# Fitting a Helical Minibinder to a GrpB Family Protein

The site on this GrpB family protein posed a problem of mixed chemistry. Its nonpolar side chains lay among acidic loops, basic residues and exposed backbone, so a binder had to cover greasy surface without stranding charged groups away from water or a partner.

Target sequence: MRKVQVVPYQKDWPDAFYRERENIQQILGEQCIRVSHIGSTAIPEMAAKPVIDILVEVVDINETDQYNDLFAKLEYIACGENGIPGRRFFMKGVDDRTHHIHTFQTGDPHIFRHLAFRDYLIHHAEDASRYMKQKQVLAQLYPYNINQYIKGKDGFIKELEKKALAWYKNRSC

Starting binder, 64 residues: QRPSLERRMRFLFAAYFAWSESGPAEREELRARFEALFDTFTPEEQELFLERAAEAYAESLNNR

Folding the sequences together gives this model.
Amino acid sequence: MRKVQVVPYQKDWPDAFYRERENIQQILGEQCIRVSHIGSTAIPEMAAKPVIDILVEVVDINETDQYNDLFAKLEYIACGENGIPGRRFFMKGVDDRTHHIHTFQTGDPHIFRHLAFRDYLIHHAEDASRYMKQKQVLAQLYPYNINQYIKGKDGFIKELEKKALAWYKNRSC
Amino acid sequence: QRPSLERRMRFLFAAYFAWSESGPAEREELRARFEALFDTFTPEEQELFLERAAEAYAESLNNR
Repeated sequence: MRKVQVVPYQKDWPDAFYRERENIQQILGEQCIRVSHIGSTAIPEMAAKPVIDILVEVVDINETDQYNDLFAKLEYIACGENGIPGRRFFMKGVDDRTHHIHTFQTGDPHIFRHLAFRDYLIHHAEDASRYMKQKQVLAQLYPYNINQYIKGKDGFIKELEKKALAWYKNRSC
Repeated sequence: QRPSLERRMRFLFAAYFAWSESGPAEREELRARFEALFDTFTPEEQELFLERAAEAYAESLNNR
């Protein structure tokens, strides 16, 4: 079982994102609409697994596959949809996992869900602290069972997604 | 020198996903390429690959 390590927020995580954004933009060229830092490493002061999650918005998701060999030169594994229709998922590393890329066609609702979740937690310190503590407890309970760690987070993630959606709706009003 | 297990696993994952995402025209050839590469791994390494593939799938669905 792969070891689960939840570490304190690292101030160099934004720089790690910016370096990969530049590489991704160079690969995708005109297909690339936007590259965003997402997930827990994008939230200041959030303890997280030290894996940089990256959201990529493209013009046409079906045109993404022709770039798989270029991503491979950066040591990314092209994983296809990997369980989410309309996604192209890439991972860098197997046990030494460093980056995840989630690629979606512009207009895909997953784009908003990722950005809203991040932004909600950036602006809601109490819920961010609750989520951080939950992850730390789960990492202590399941240090060598990443599947149970992920399963334990699922209900809390669903709760926070609902709050993030409601928060954005109220802002519009 | 022999590549690290990490690097060998990267190539095995690449072959796996090429096969699993393939269309009908390429599927048999890509399956054979994956199986040939998989068979070069020890039984312990093969079990590790299967475990890591299941973990990566679960992780990719819930990585917030």

Every structure and effect described here came from a computed assessment of the interface, and none was measured.

At the start, binder helix 1 lay across target I77, M91 and V94, helix 3 ran from target M1 toward target N82, and the tail reached target F117. Each candidate was built on the working design, the best found up to that point, and compared with it. Target residues are labeled as such, and all others belong to the binder.

## The contact faces of helices 1 and 3

With F17M and E59L installed, the first candidate was predicted to be a far inferior binder. F17 had rested on target I77, A78 and C79, while E59 had formed salt bridges with target R2, K49 and R97. The candidate could not be placed reliably, so it was unclear whether losing the ring or the charge mattered more.

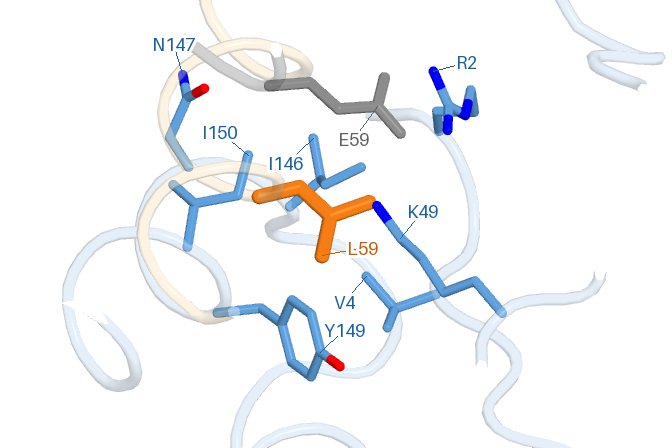
E59L, laid onto the earlier design's pose, with the old side chain gray, the new one orange, and target R2, V4, K49, I146, N147, Y149 and I150 blue. Throughout, dashed lines are the polar contacts of just the one model drawn; a bond that most other predictions lack is treated as absent in the text.

Against the working design, the E51Q and S60D candidate lost heavily on predicted affinity. E51 had hydrogen bonded to the backbone of target M1, and S60 to target N82 and R87 while lying against target F89. No dependable model of the complex emerged, but a larger, charged group plausibly fitted poorly in the serine's place.

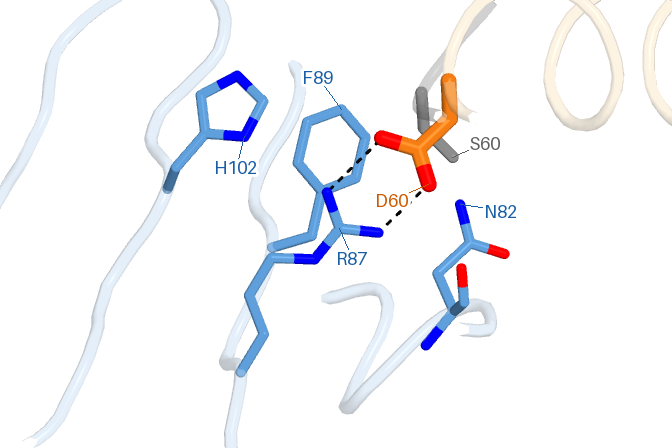
S60D with target N82, R87, F89 and H102.

Computed affinity following E6Q and E59L turned out much lower. E6 had hydrogen bonded to the backbone of target V94, D95 and D96, a loop that Q6 only grazed. L59 met target H100, I146 and I150 but could form no salt bridges. Both helices thus gave up polar contacts at once.

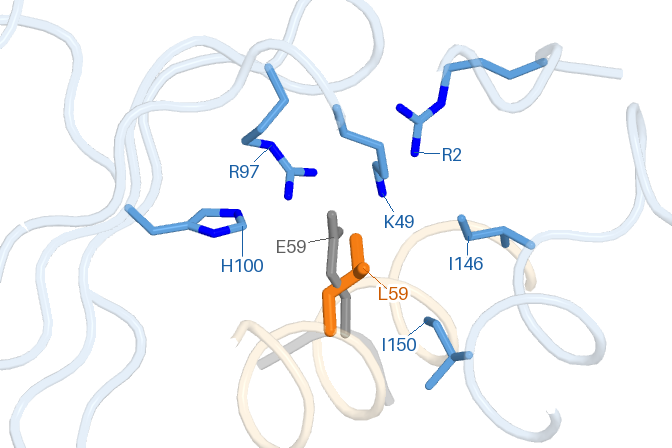
E59L with target R2, K49, R97, H100, I146 and I150.

Together, F13W, F17S and E51I were predicted to disfavor complex formation strongly. W13 kept target I77 and M91 but lost target V94, and the small S17 retained only target C79. I51 touched target M1 without the former hydrogen bond. Poorer coverage of the target's nonpolar strands was one likely cost.

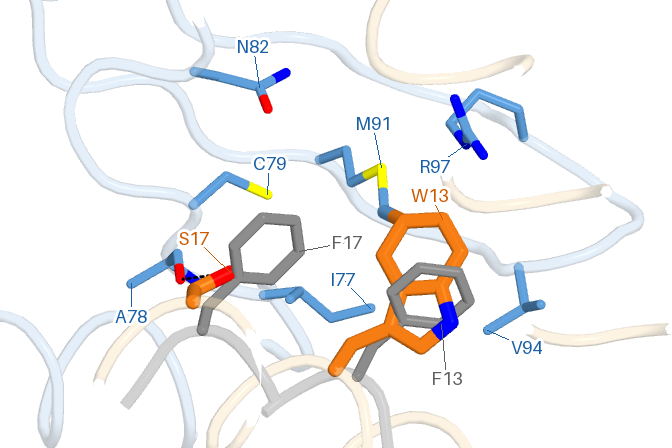
F13W and F17S with target I77, A78, C79, N82, M91, V94 and R97.

For modelled binding, E51D with E55K was highly detrimental. The shorter D51 lost its hold on target M1, while K55 lay against target I146 as the glutamate had. Reversing a charge near the basic partners of E59 may have hurt, although the contacts did not readily explain so large a decline.

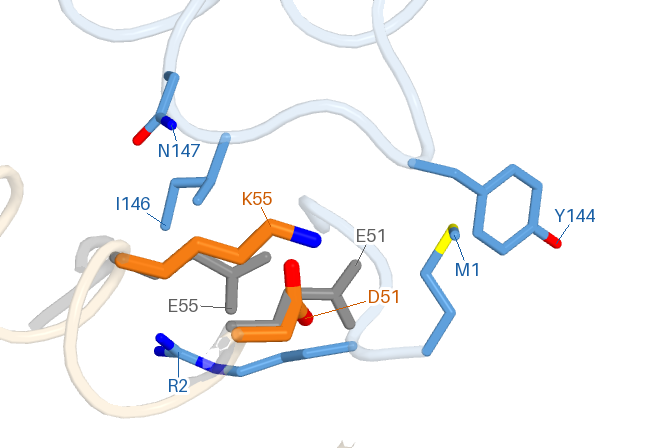
E55K and E51D with target M1, R2, Y144, I146 and N147.

## The tail and the edge of helix 1

With L61T, N62Y and N63Y installed, the candidate was expected to be an inferior binder. T61 gave up most of the leucine's packing against target G83 and I84. Y62 stayed on target I150 but lost the hydrogen bond to its backbone, and Y63 exchanged hydrogen bonds to target D53 and H102 for bonding to target H114. The added rings apparently did not repay these losses.

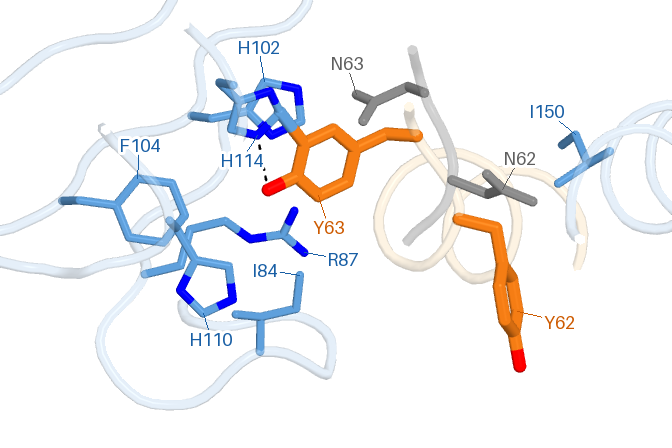
N63Y and N62Y with target I84, R87, H102, F104, H110, H114 and I150.

The R10W and N63D candidate won on predicted affinity and replaced the starting sequence as the working design. W10 kept the arginine's contacts with target E75 and I77, reached target A72, and hydrogen bonded to the backbone of target E75. An indole suits such a spot because it offers both a broad nonpolar face and a hydrogen bond donor. Nearby, R7 gained a salt bridge with target E75. D63 now bonded to target H100, though it sat near the like charge of target D53. Either substitution could have supplied the gain.

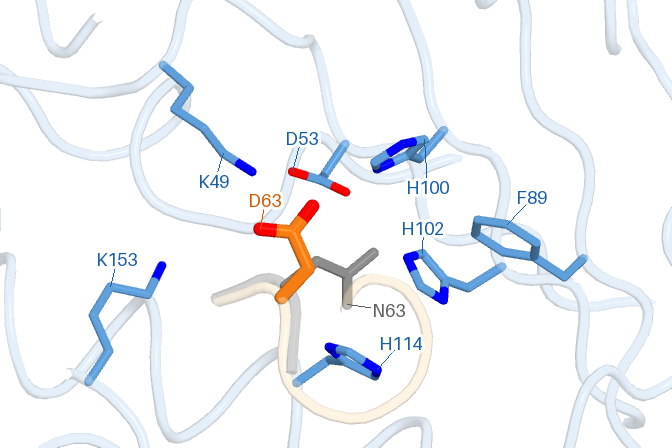
N63D with target K49, D53, F89, H100, H102, H114 and K153.

## Helix 3 and the ends of helix 1

Predicted affinity following E51F and E55L turned out lower. F51 scarcely reached target M1, against which the glutamate had packed, and R52 lost packing with target R2 and D95. L55 kept target I146 and added target N147. Nonpolar groups perhaps buried too little here to make up for the acids they replaced.

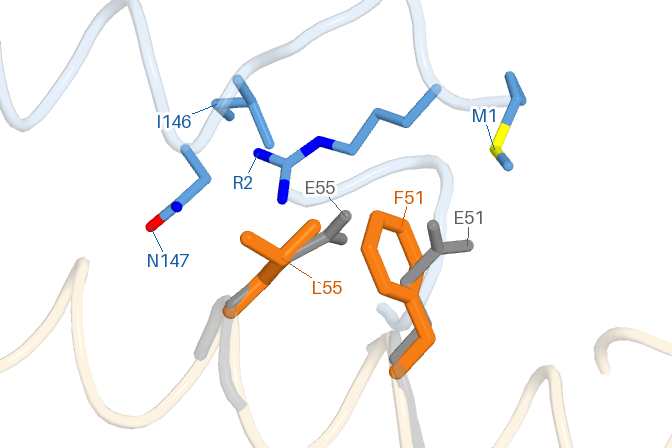
E55L and E51F with target M1, R2, I146 and N147.

E21T with S60D was computed to disfavor complex formation. T21 only brushed target G80, where E21 had rested. D60 still bonded to target N82 and formed a salt bridge with target R87, but F13 lost target I77 and A56 lost target M91. Aspartate at position 60 had now accompanied two declines, suggesting that the fit of serine mattered more than an added ion pair.

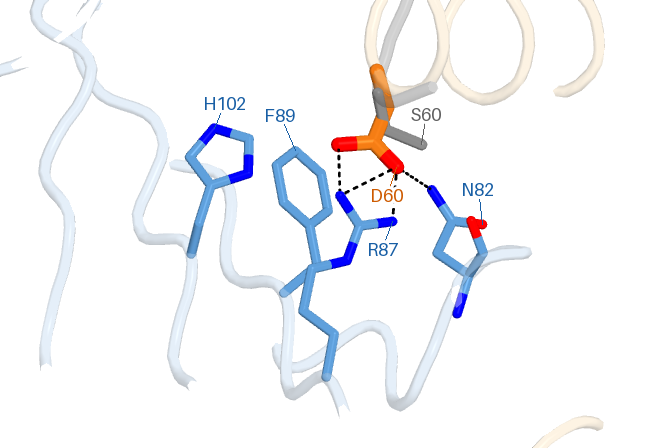
S60D with target N82, R87, F89 and H102.

As far as predicted binding went, E6T with L61D was detrimental. T6 lost the backbone hydrogen bonds to target V94, D95 and D96, and M9 slipped off target V94. D61 abandoned the leucine's packing on target G83 and I84, a patch that probably offered a carboxylate little in return for shedding water.

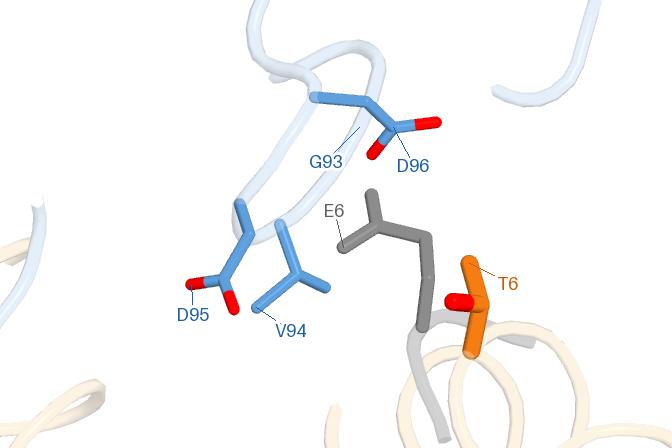
E6T with target G93, V94, D95 and D96.

With E51I, A56V and E59L installed, the candidate was modelled as an equivalent binder and was not kept. I51 left target M1, and L59 lay on target I146 and I150 without the glutamate's salt bridges. V56 stayed on target M91, and its backbone gained a hydrogen bond to target N82. The charge at position 59 was therefore dispensable in this setting, perhaps because V56 or the earlier substitutions compensated.

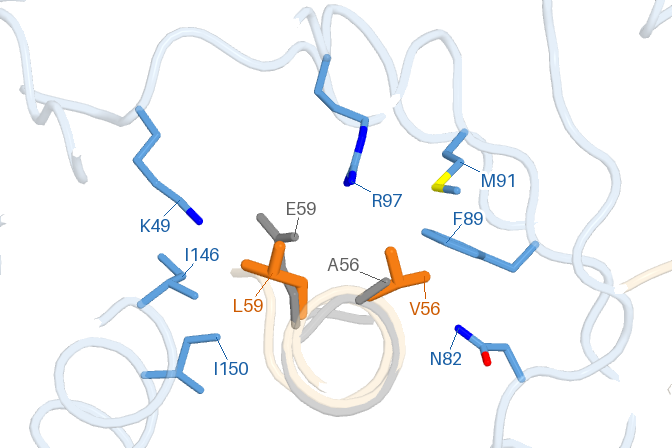
E59L and A56V with target K49, N82, F89, M91, R97, I146 and I150.

## The charged rim and the tip of the tail

Against the working design, the E21D, N62R and R64Y candidate tied on predicted affinity and was set aside. D21 lost target G80 and approached the like charge of target D65, while R62 loosened from target I150. Y64 replaced the salt bridge to target E161 with a hydrogen bond and lay against target H114, F117 and I157. D63 gained salt bridges with target K49 and K153, so gains and losses may have canceled.

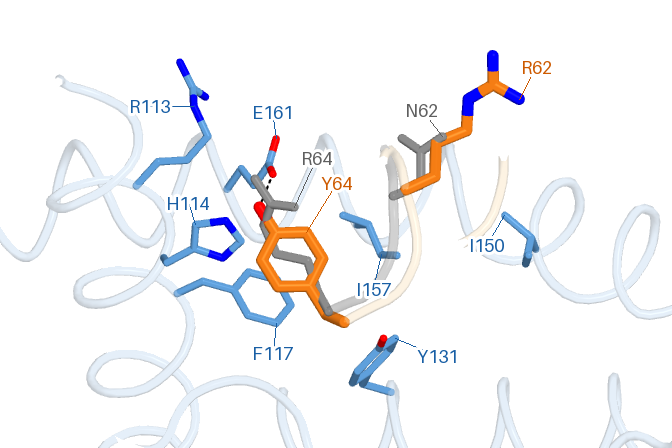
R64Y and N62R with target R113, H114, F117, Y131, I150, I157 and E161.

Computed affinity following A14R and Y57R turned out higher, and both entered the working design. A14 had hardly reached target I77, whereas R14 lay along it and formed a salt bridge with target D69. Arginine can serve both roles because its charge sits at the end of a hydrocarbon stem. R57 kept the tyrosine's contact with target N82 but lost target G83, and D63 paired with target R87. The new contacts at position 14 offered a plausible explanation, though neither substitution was tested alone.

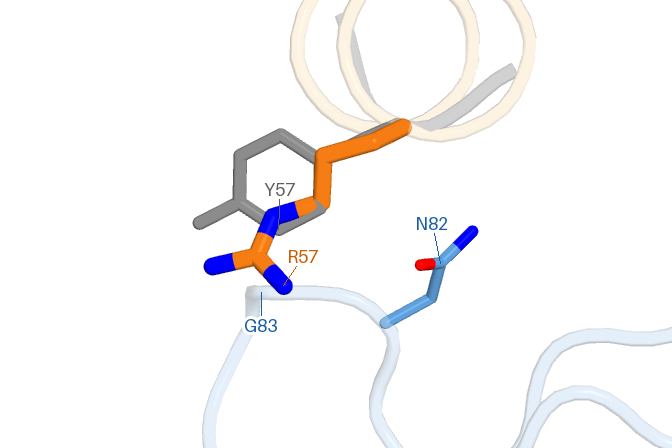
Y57R with target N82 and G83.

E6T, R52Y and R64I together were predicted to favor complex formation, and all were carried forward. T6 kept only its packing on target V94, surrendering backbone hydrogen bonds but removing an acid from beside target D95 and D96. Y52 gave up the salt bridge to target D95 and spread over target M1, R2, V94 and D95. I64 lost the salt bridge to target E161, but also ended the like-charge approach to target R113, and settled against target R113, H114, F117 and I157.

Neutral packing seemed to suit these mixed surroundings. Since E6T had also appeared in a losing candidate, its own contribution remained uncertain.

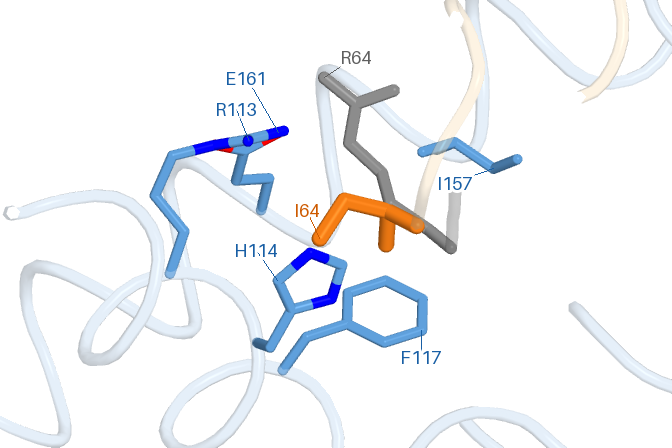
R64I with target R113, H114, F117, I157 and E161.

## The central patch and its margins

For modelled binding, F13L with L61V was neutral, and the working design stood. L13 held target I77 and V94 but no longer reached target M91, while V61 touched target G83 as the leucine had. Smaller side chains appeared tolerable here when they remained nonpolar.

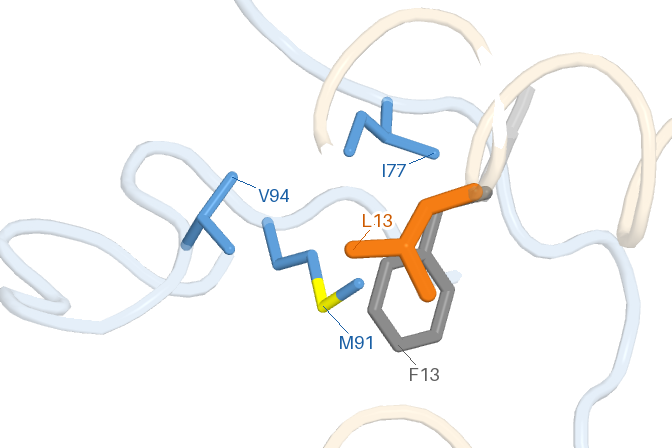
F13L with target I77, M91 and V94.

With W10V, E55R and E59M installed, the candidate was predicted to be a far inferior binder. It removed the indole from target A72, E75 and I77, reversed the charge beside target M1 and I146, and withdrew the acid from target R2, K49 and R97. Its position on the target was too uncertain to reveal new contacts, and any of these changes could have contributed.

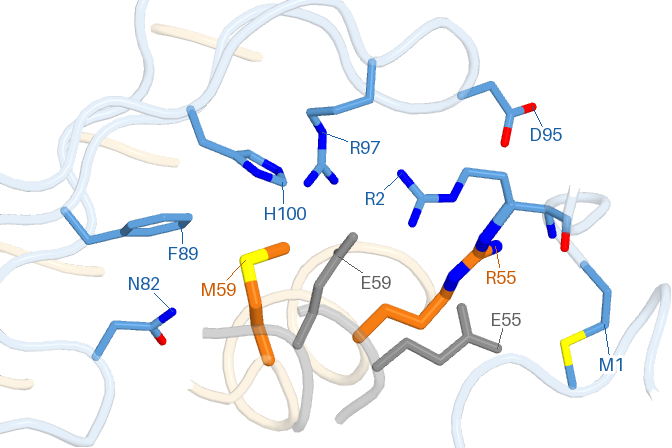
E59M and E55R with target M1, R2, N82, F89, D95, R97 and H100.

The L30R and E51Q candidate tied with the working design on computed affinity and was not adopted. Position 30, on helix 2, made no lasting contact with the target before or after. Q51 still lay against target M1 without bonding to its backbone, which suggested that this hydrogen bond was worth little.

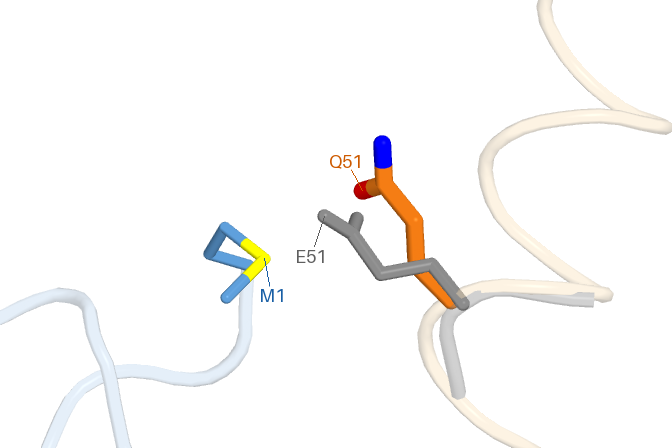
E51Q with target M1.

Predicted affinity following E51Q, L61V and N62G was essentially unchanged, leaving the working design in place. Q51 and V61 kept their packing on target M1 and G83, respectively, while G62 nearly lost target I150. D63 switched salt bridge partners from target R113 to target K49 and K153, as though the tail had several comparable arrangements.

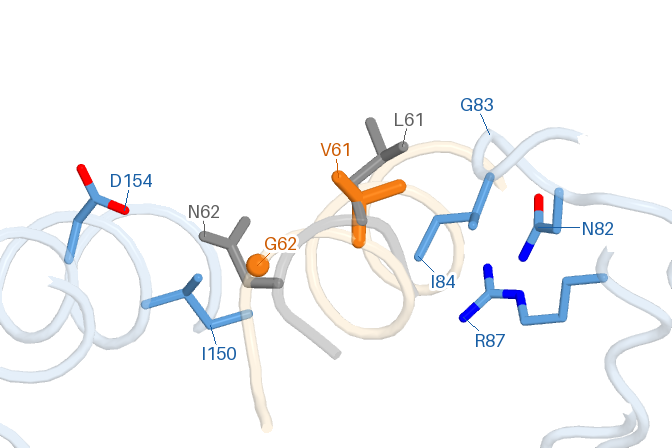
L61V and N62G with target N82, G83, I84, R87, I150 and D154.

M9L with A15D was expected to leave complex formation largely unaffected, and neither was retained. L9 covered target V94 as methionine had, a conservative exchange of nonpolar groups. Neither alanine nor aspartate at position 15 engaged the target steadily.

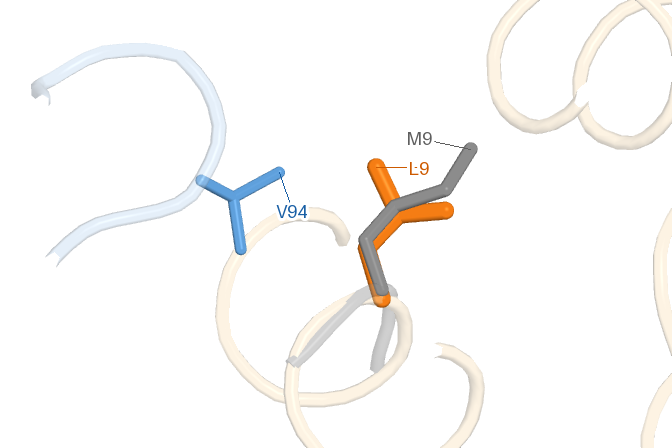
M9L with target V94.

## The interface as a whole

The best design overall carried E6T, R10W, A14R, R52Y, Y57R, N63D and R64I. It was predicted to bind far better than the starting design, and its interface was modelled with confidence.

Final binder: QRPSLTRRMWFLFRAYFAWSESGPAEREELRARFEALFDTFTPEEQELFLEYAAEARAESLNDI

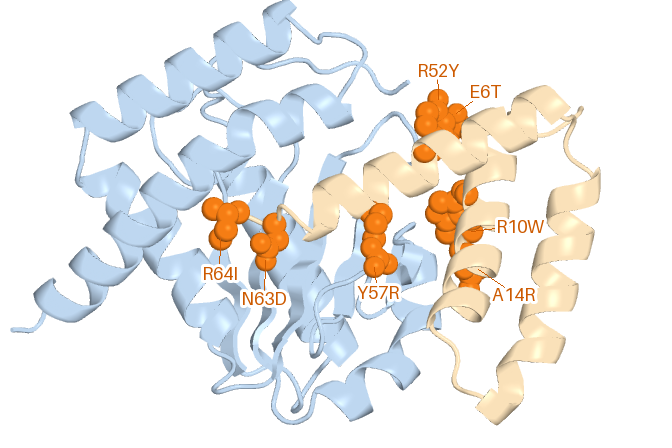
The whole final complex, with the target pale blue, the binder pale orange, and side chains that differ from the start as orange spheres.

Because substitutions always came in groups, the preferences of single positions remained inferences. On helix 1, the predictions favored a nonpolar face over target I77, M91 and V94: tryptophan at 10, phenylalanine at 17, phenylalanine or leucine at 13, and methionine or leucine at 9. Arginines at 7 and 14 bordered this face and paired with target E75 and D69, while a neutral threonine at 6 sat beside the target's acidic loop.

On helix 3, they favored tyrosine at 52, arginine at 57, serine at 60 for bonding to target N82 and R87, and leucine or valine at 61. Glutamate was the safest choice at 55 and 59, although leucine at 59 was tolerated in one combination. In the tail, they favored aspartate at 63 among the target's basic residues and isoleucine at 64 against target F117 and I157. Positions 15, 30, 51 and 62 allowed some variation.

The changes to avoid were those that recurred only in candidates with weaker predicted binding: removing the ring at 17, replacing the acid at 55, placing aspartate at 60, and making 61 polar.